User: How does a binder grip a site where flexible, greasy methionines lie among charged side chains and exposed backbone? The target is a META domain-containing protein from Vibrio, possibly a single domain of it, and the design is a 79-residue minibinder.

Target sequence: MKKIIPLVSLSLLLAACSSQDKVSMVTPSDLQHHHWELSEIDGTPVAENKFGQVPDIEIGENMNSHGSTGCNSYRGMAEINAETGEFRISKMAMTMKMCQGDAMTTERAVASTLSAWSTIDLNKQSLELSNDEHTLTFVLKDWVQ

Starting binder: GIRLYPYFGGPIFLESDKDIPTEEDRQELVDLFLEKLKNAKIVSESDNLVKIKSDDYNISIWRMEYDGEYSSEVEVAQL

Advisor: It has to cover the nonpolar surface while giving polar groups partners in place of water. In the starting design, the binder strand from V74 to Q78 pairs with the backbone of target M92, M94 and M96. Binder F13 lies against a target helix, and the loop from binder S16 to P21 meets target M98 and Q100. All structures and binding effects here are computed, not measured. Each mutant is compared with the parent, meaning the best design so far.

User: What is your best estimate of whether Y5I strengthens, weakens or preserves binding?

Advisor: It strengthens binding, by this estimate, and the mutant becomes the parent. Position 5, in the binder's first strand, rests against target R108 as either tyrosine or isoleucine. The aromatic ring and hydroxyl appear dispensable, though the unchanged contact does not explain the gain.

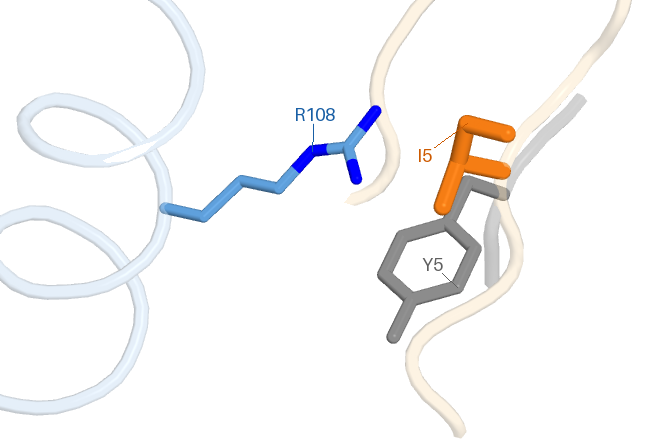
Y5I beside target R108, with the old side chain in gray, the new one in orange and the target in blue. Dashes in these pictures mark polar contacts in a single prediction; the text counts only contacts that most of the models share.

User: Will F13Y let the binder engage the target more strongly?

Advisor: No, far less strongly, according to the prediction. In the parent, F13 extends from the second strand to target M94 and the helix residues E107, R108 and A111. With tyrosine, no reliable bound arrangement emerges. The only addition is a hydroxyl, which may lack room or a hydrogen-bond partner there.

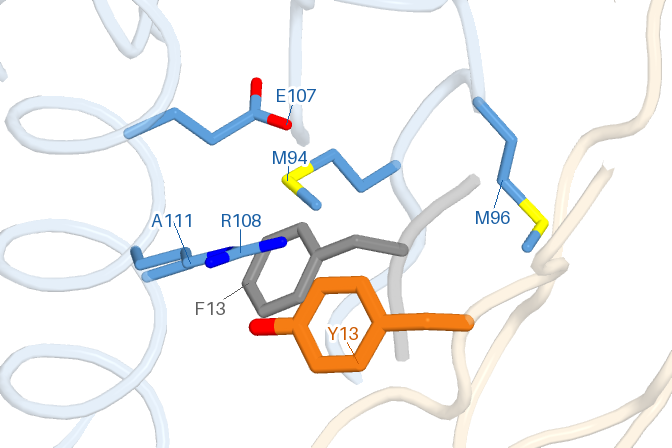
F13Y among target M94, M96, E107, R108 and A111.

User: For binding, is the K18F mutant an upgrade or a downgrade?

Advisor: A large predicted downgrade. Binder loop residue K18 touches target M98 and makes a backbone hydrogen bond to target Q100, whereas the mutant cannot be placed with confidence. Phenylalanine has the same backbone groups, so perhaps its rigid ring disturbs the loop shape that presents them.

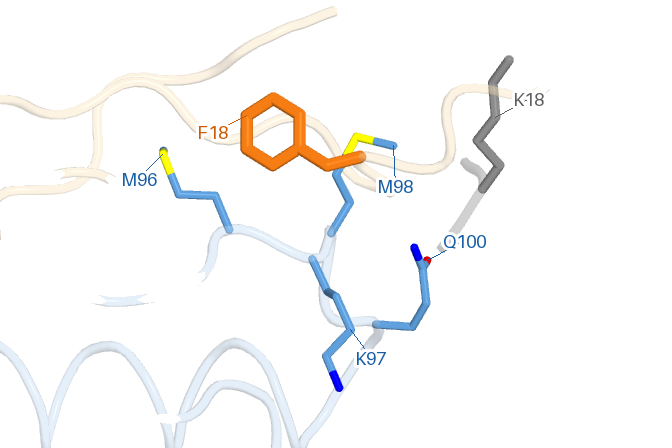
K18F laid onto the parent's pose, near target M96, K97, M98 and Q100.

User: How would P21Y change the binder's engagement with the target?

Advisor: It weakens the modelled engagement. Binder P21 sits in a loop against target M98, but tyrosine only grazes target M96. Binder I2, L14 and S16 lose their contacts with M98 as well. Proline restricts the backbone, and it plausibly helps hold this whole cradle around the methionine.

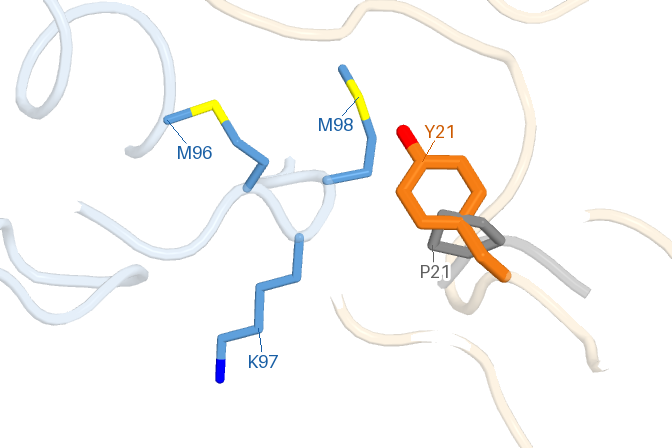
P21Y with target M96, K97 and M98.

User: Does L14I help or hurt?

Advisor: It hurts predicted binding badly. L14, in the binder's second strand, contacts target M96 and M98, and with isoleucine the complex becomes uncertain. These side chains are similarly hydrophobic isomers, so shape is the likely issue: isoleucine branches closer to the backbone.

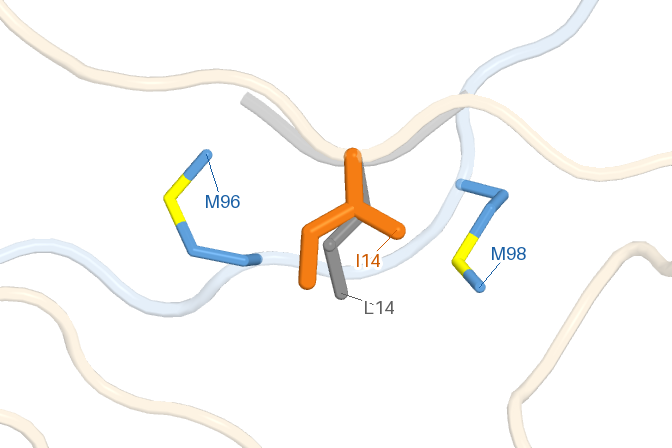
L14I with target M96 and M98.

User: Describe how the L4K mutant binds compared with the parent.

Advisor: It is expected to bind much more weakly. L4, in the binder's first strand, only brushes target M96, yet lysine leaves no dependable pose. So faint a contact hardly explains the loss. A charge here may upset the binder's own packing.

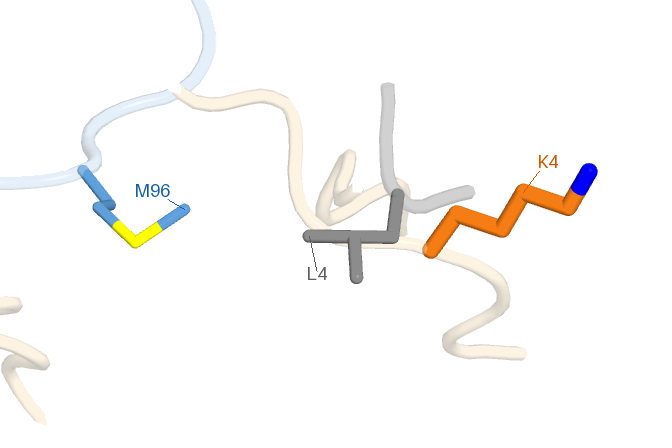
L4K near target M96.

User: Would you estimate that E75K strengthens, weakens or preserves binding?

Advisor: It weakens binding greatly, by this estimate. E75, on the binder's pairing strand, forms a salt bridge with target R75 (the shared number is a coincidence). The mutant has no well-defined placement, probably because lysine turns an attraction into a repulsion between positive charges.

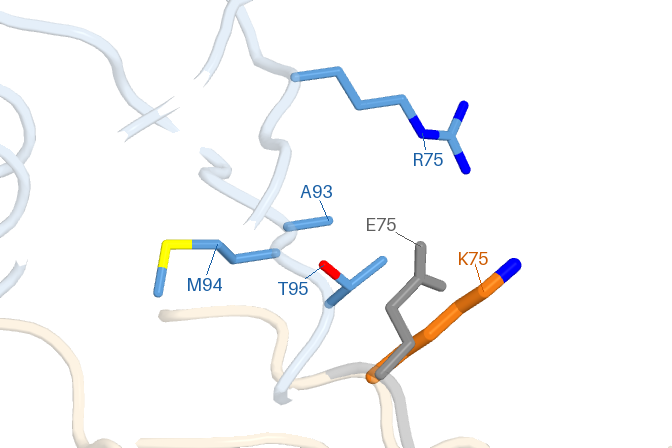
E75K with target R75, A93, M94 and T95.

User: Will E75N give the binder a stronger hold?

Advisor: No, the computed hold is far weaker. The parent's salt bridge to target R75 gives way to an unresolved interface. Asparagine is neutral and shorter than glutamate, so simply avoiding repulsion seems insufficient.

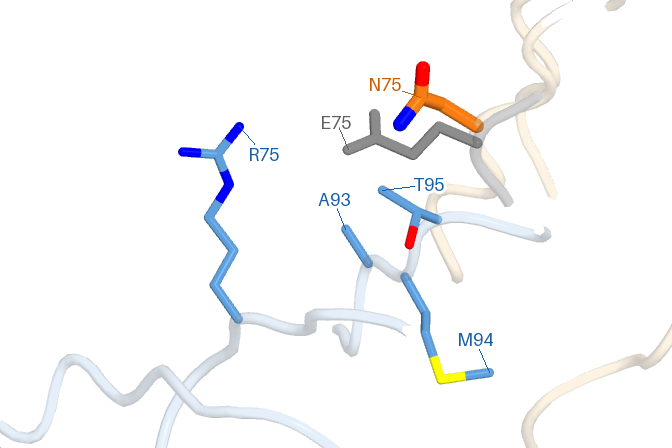
E75N alongside target R75, A93, M94 and T95.

User: Is the F33L substitution an upgrade or a downgrade?

Advisor: A steep downgrade in predicted binding. F33 reaches from the binder's first helix to target M96, and the leucine mutant finds no convincing position on the target. Leucine is nonpolar but smaller, and may leave a gap where the binder's core meets that methionine.

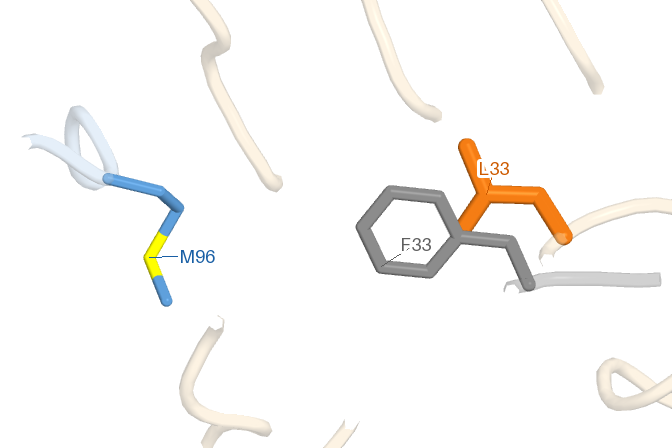
F33L near target M96.

User: What would V76D do to engagement with the target?

Advisor: It sharply weakens predicted engagement. Binder V76 shares a backbone hydrogen bond with target M94 and nestles against both M94 and M96. No trustworthy complex results with aspartate. Burying a carboxylate among methionines is probably costly, and aspartate is also a poor strand former.

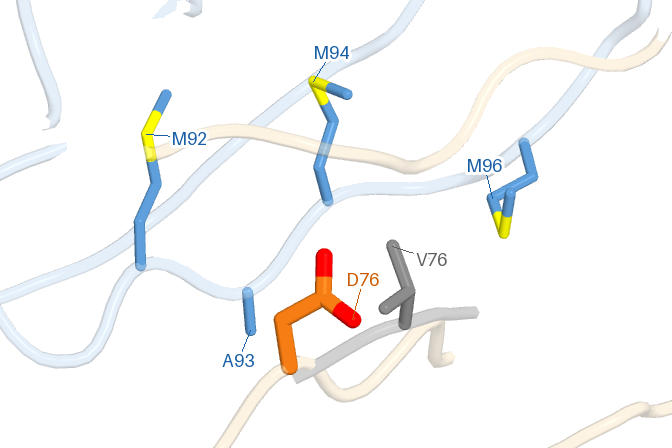
V76D laid onto the parent's pose, with target M92, A93, M94 and M96.

User: Does L14F help or hurt?

Advisor: It hurts, and by a wide computed margin. Where leucine fits against target M96 and M98, phenylalanine leaves the binding mode in doubt. Taken with L14I, this suggests a space that tolerates neither a bulky ring nor a shifted branch.

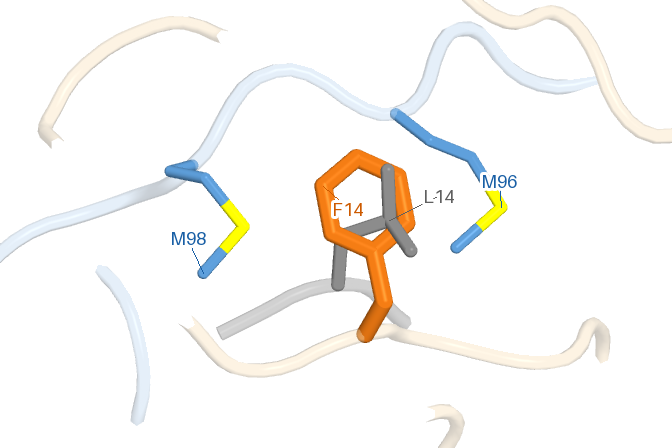
L14F beside target M96 and M98.

User: How does the E75G mutant bind relative to the parent?

Advisor: Much more weakly, the prediction says. Glycine removes the side chain that pairs with target R75, and the binder's position becomes unreliable. Added flexibility in the strand could compound the loss of charge.

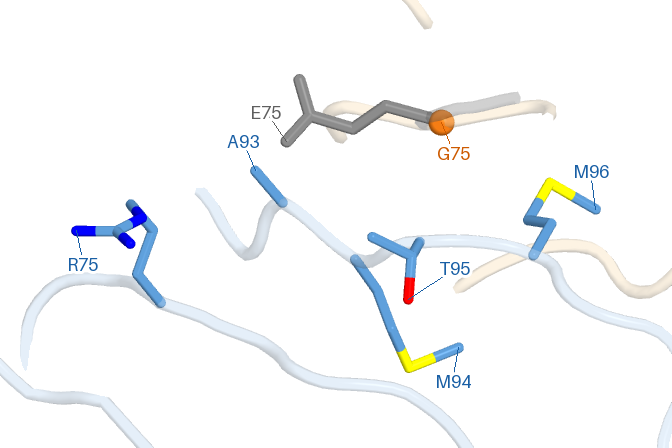
E75G with target R75 and the stretch from A93 to M96.

User: By your best estimate, does E75Q strengthen, weaken or preserve binding?

Advisor: It weakens binding severely, by this estimate. Glutamine has about the reach of glutamate and can form hydrogen bonds, but it cannot make the salt bridge to target R75, and no clear pose emerges. This close comparison points to the negative charge itself as important.

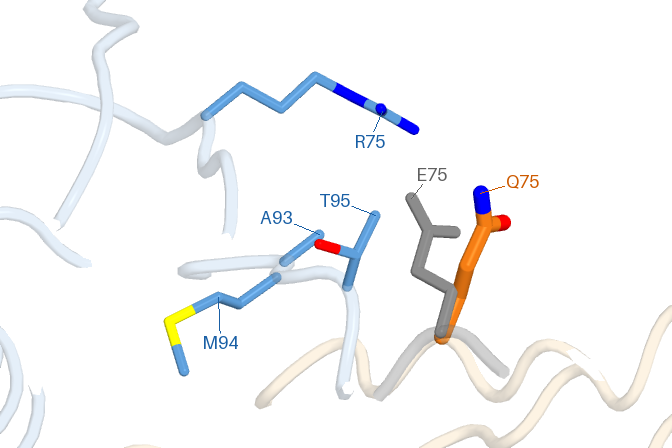
E75Q near target R75, A93, M94 and T95.

User: Will F13V let the binder engage more strongly?

Advisor: No, much less strongly, as predicted here. The ring of binder F13 spans target M94, E107, R108 and A111, while the valine mutant has no assured fit. Valine is probably too short to bridge the target's strand and helix. Together with F13Y, this suggests that the position needs a side chain that is both large and wholly nonpolar.

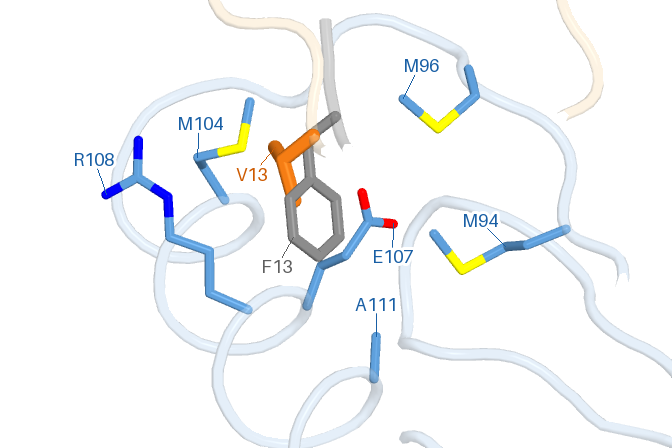
F13V among target M94, M96, M104, E107, R108 and A111.

User: For binding to the target, is the V76M mutant an upgrade or a downgrade?

Advisor: A predicted upgrade, and this mutant becomes the parent, retaining Y5I. Like valine, binder M76 keeps the backbone hydrogen bond with target M94 and lies against M94 and M96. Elsewhere, binder P11 gains a contact with target S115. Unlike aspartate, methionine keeps the position nonpolar, and its longer, flexible side chain may fill the space between the target's methionines better and let the binder settle against the helix.

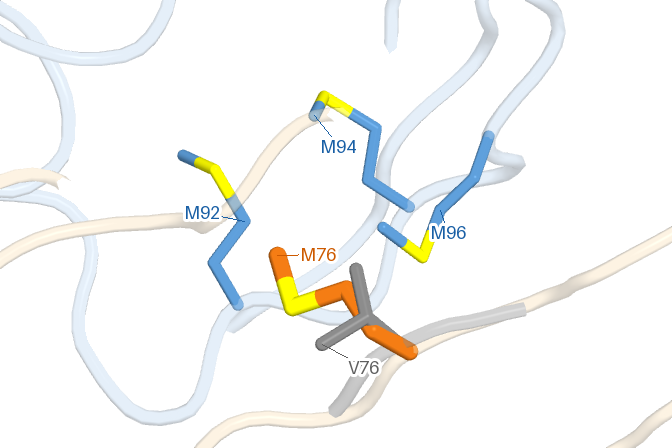
V76M with target M92, M94 and M96.

User: How would S16Y change the binder's engagement with the target?

Advisor: It greatly weakens the modelled engagement. Binder loop residue S16 touches target M98 and makes a backbone hydrogen bond to target Q100. Tyrosine still touches M98, but that hydrogen bond disappears, as does the one from binder K18 to Q100. Binder I2 and P21 also lose contact with M98. The large ring likely pushes the loop out of an arrangement that the small serine allows.

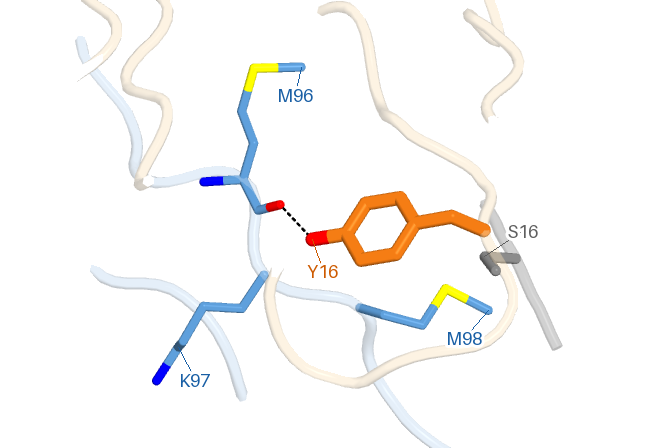
S16Y near target M96, K97 and M98.

User: Does E75D help or hurt?

Advisor: It hurts expected binding a great deal. Aspartate keeps the negative charge, yet the salt bridge to target R75 is lost, and the new residue only skims target M94, T95 and M96. It is one methylene shorter than glutamate and probably falls short of the arginine. Read alongside E75Q, this implies that charge and reach are both needed.

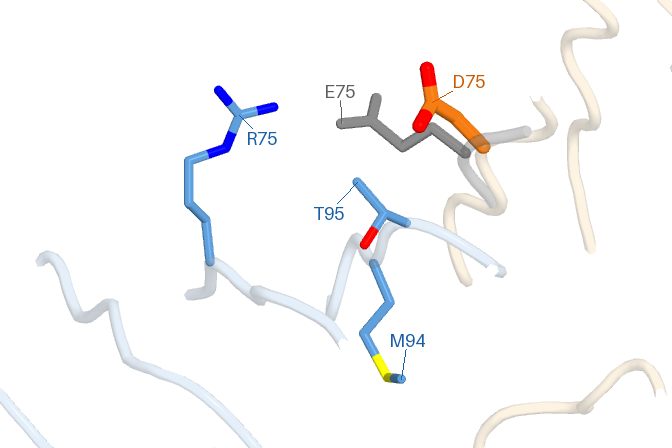
E75D with target R75, M94 and T95.

User: Describe how the A77P mutant binds compared with the parent.

Advisor: It is predicted to bind far more weakly. Binder A77 lies against target A93, and with proline the complex cannot be modelled with any certainty. The position sits between binder M76 and Q78, which both hydrogen-bond to the target's backbone. Proline lacks an amide hydrogen and fits poorly within a regular strand, so it may distort that pairing.

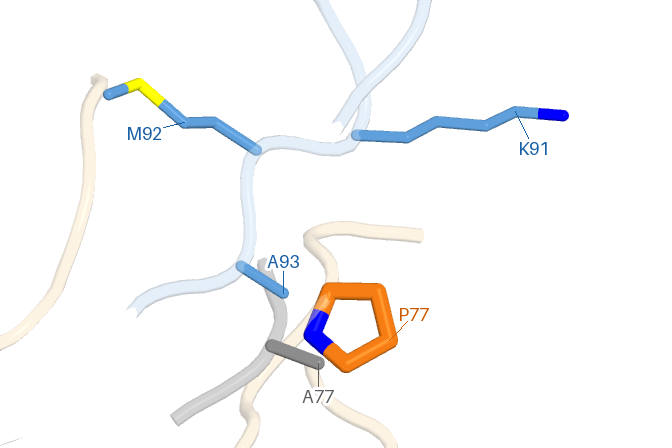
A77P beside target K91, M92 and A93.

User: Which design comes out best overall?

Advisor: The one carrying Y5I and V76M. Its predicted binding is far better than that of the starting design, and its interface is modelled with confidence.

Final binder: GIRLIPYFGGPIFLESDKDIPTEEDRQELVDLFLEKLKNAKIVSESDNLVKIKSDDYNISIWRMEYDGEYSSEVEMAQL

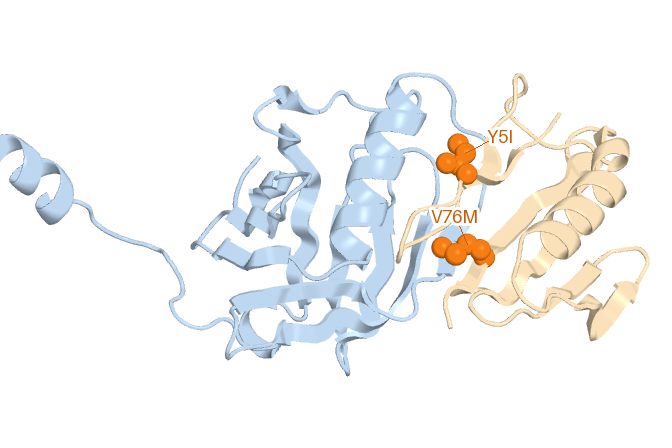
The whole final complex, with the target in pale blue, the binder in pale orange and the side chains changed by Y5I and V76M as orange spheres.

User: What does this target want from a binder?

Advisor: The predictions favor a closely fitted nonpolar cover for target M94, M96 and M98. On the binder, that means phenylalanine at 13 to bridge M94 and the target helix, leucine at 14 against M96 and M98, and phenylalanine at 33 against M96. Methionine is preferred to valine at binder position 76, and isoleucine to tyrosine at position 5, beside target R108.

They also favor an undistorted binder strand from 74 to 78, paired with the target's backbone, with glutamate at 75 supplying both the charge and the length to meet target R75. Around target M98 and Q100, the binder loop does best with a small serine at 16, lysine at 18 and proline at 21.

The predictions argue against aromatic rings at those loop positions, lysine at 4, aspartate at 76 and proline at 77. They also warn against assuming that a similar side chain is a safe one: an added hydroxyl at 13, a shifted branch at 14 and a shorter acid at 75 each carry a large computed cost.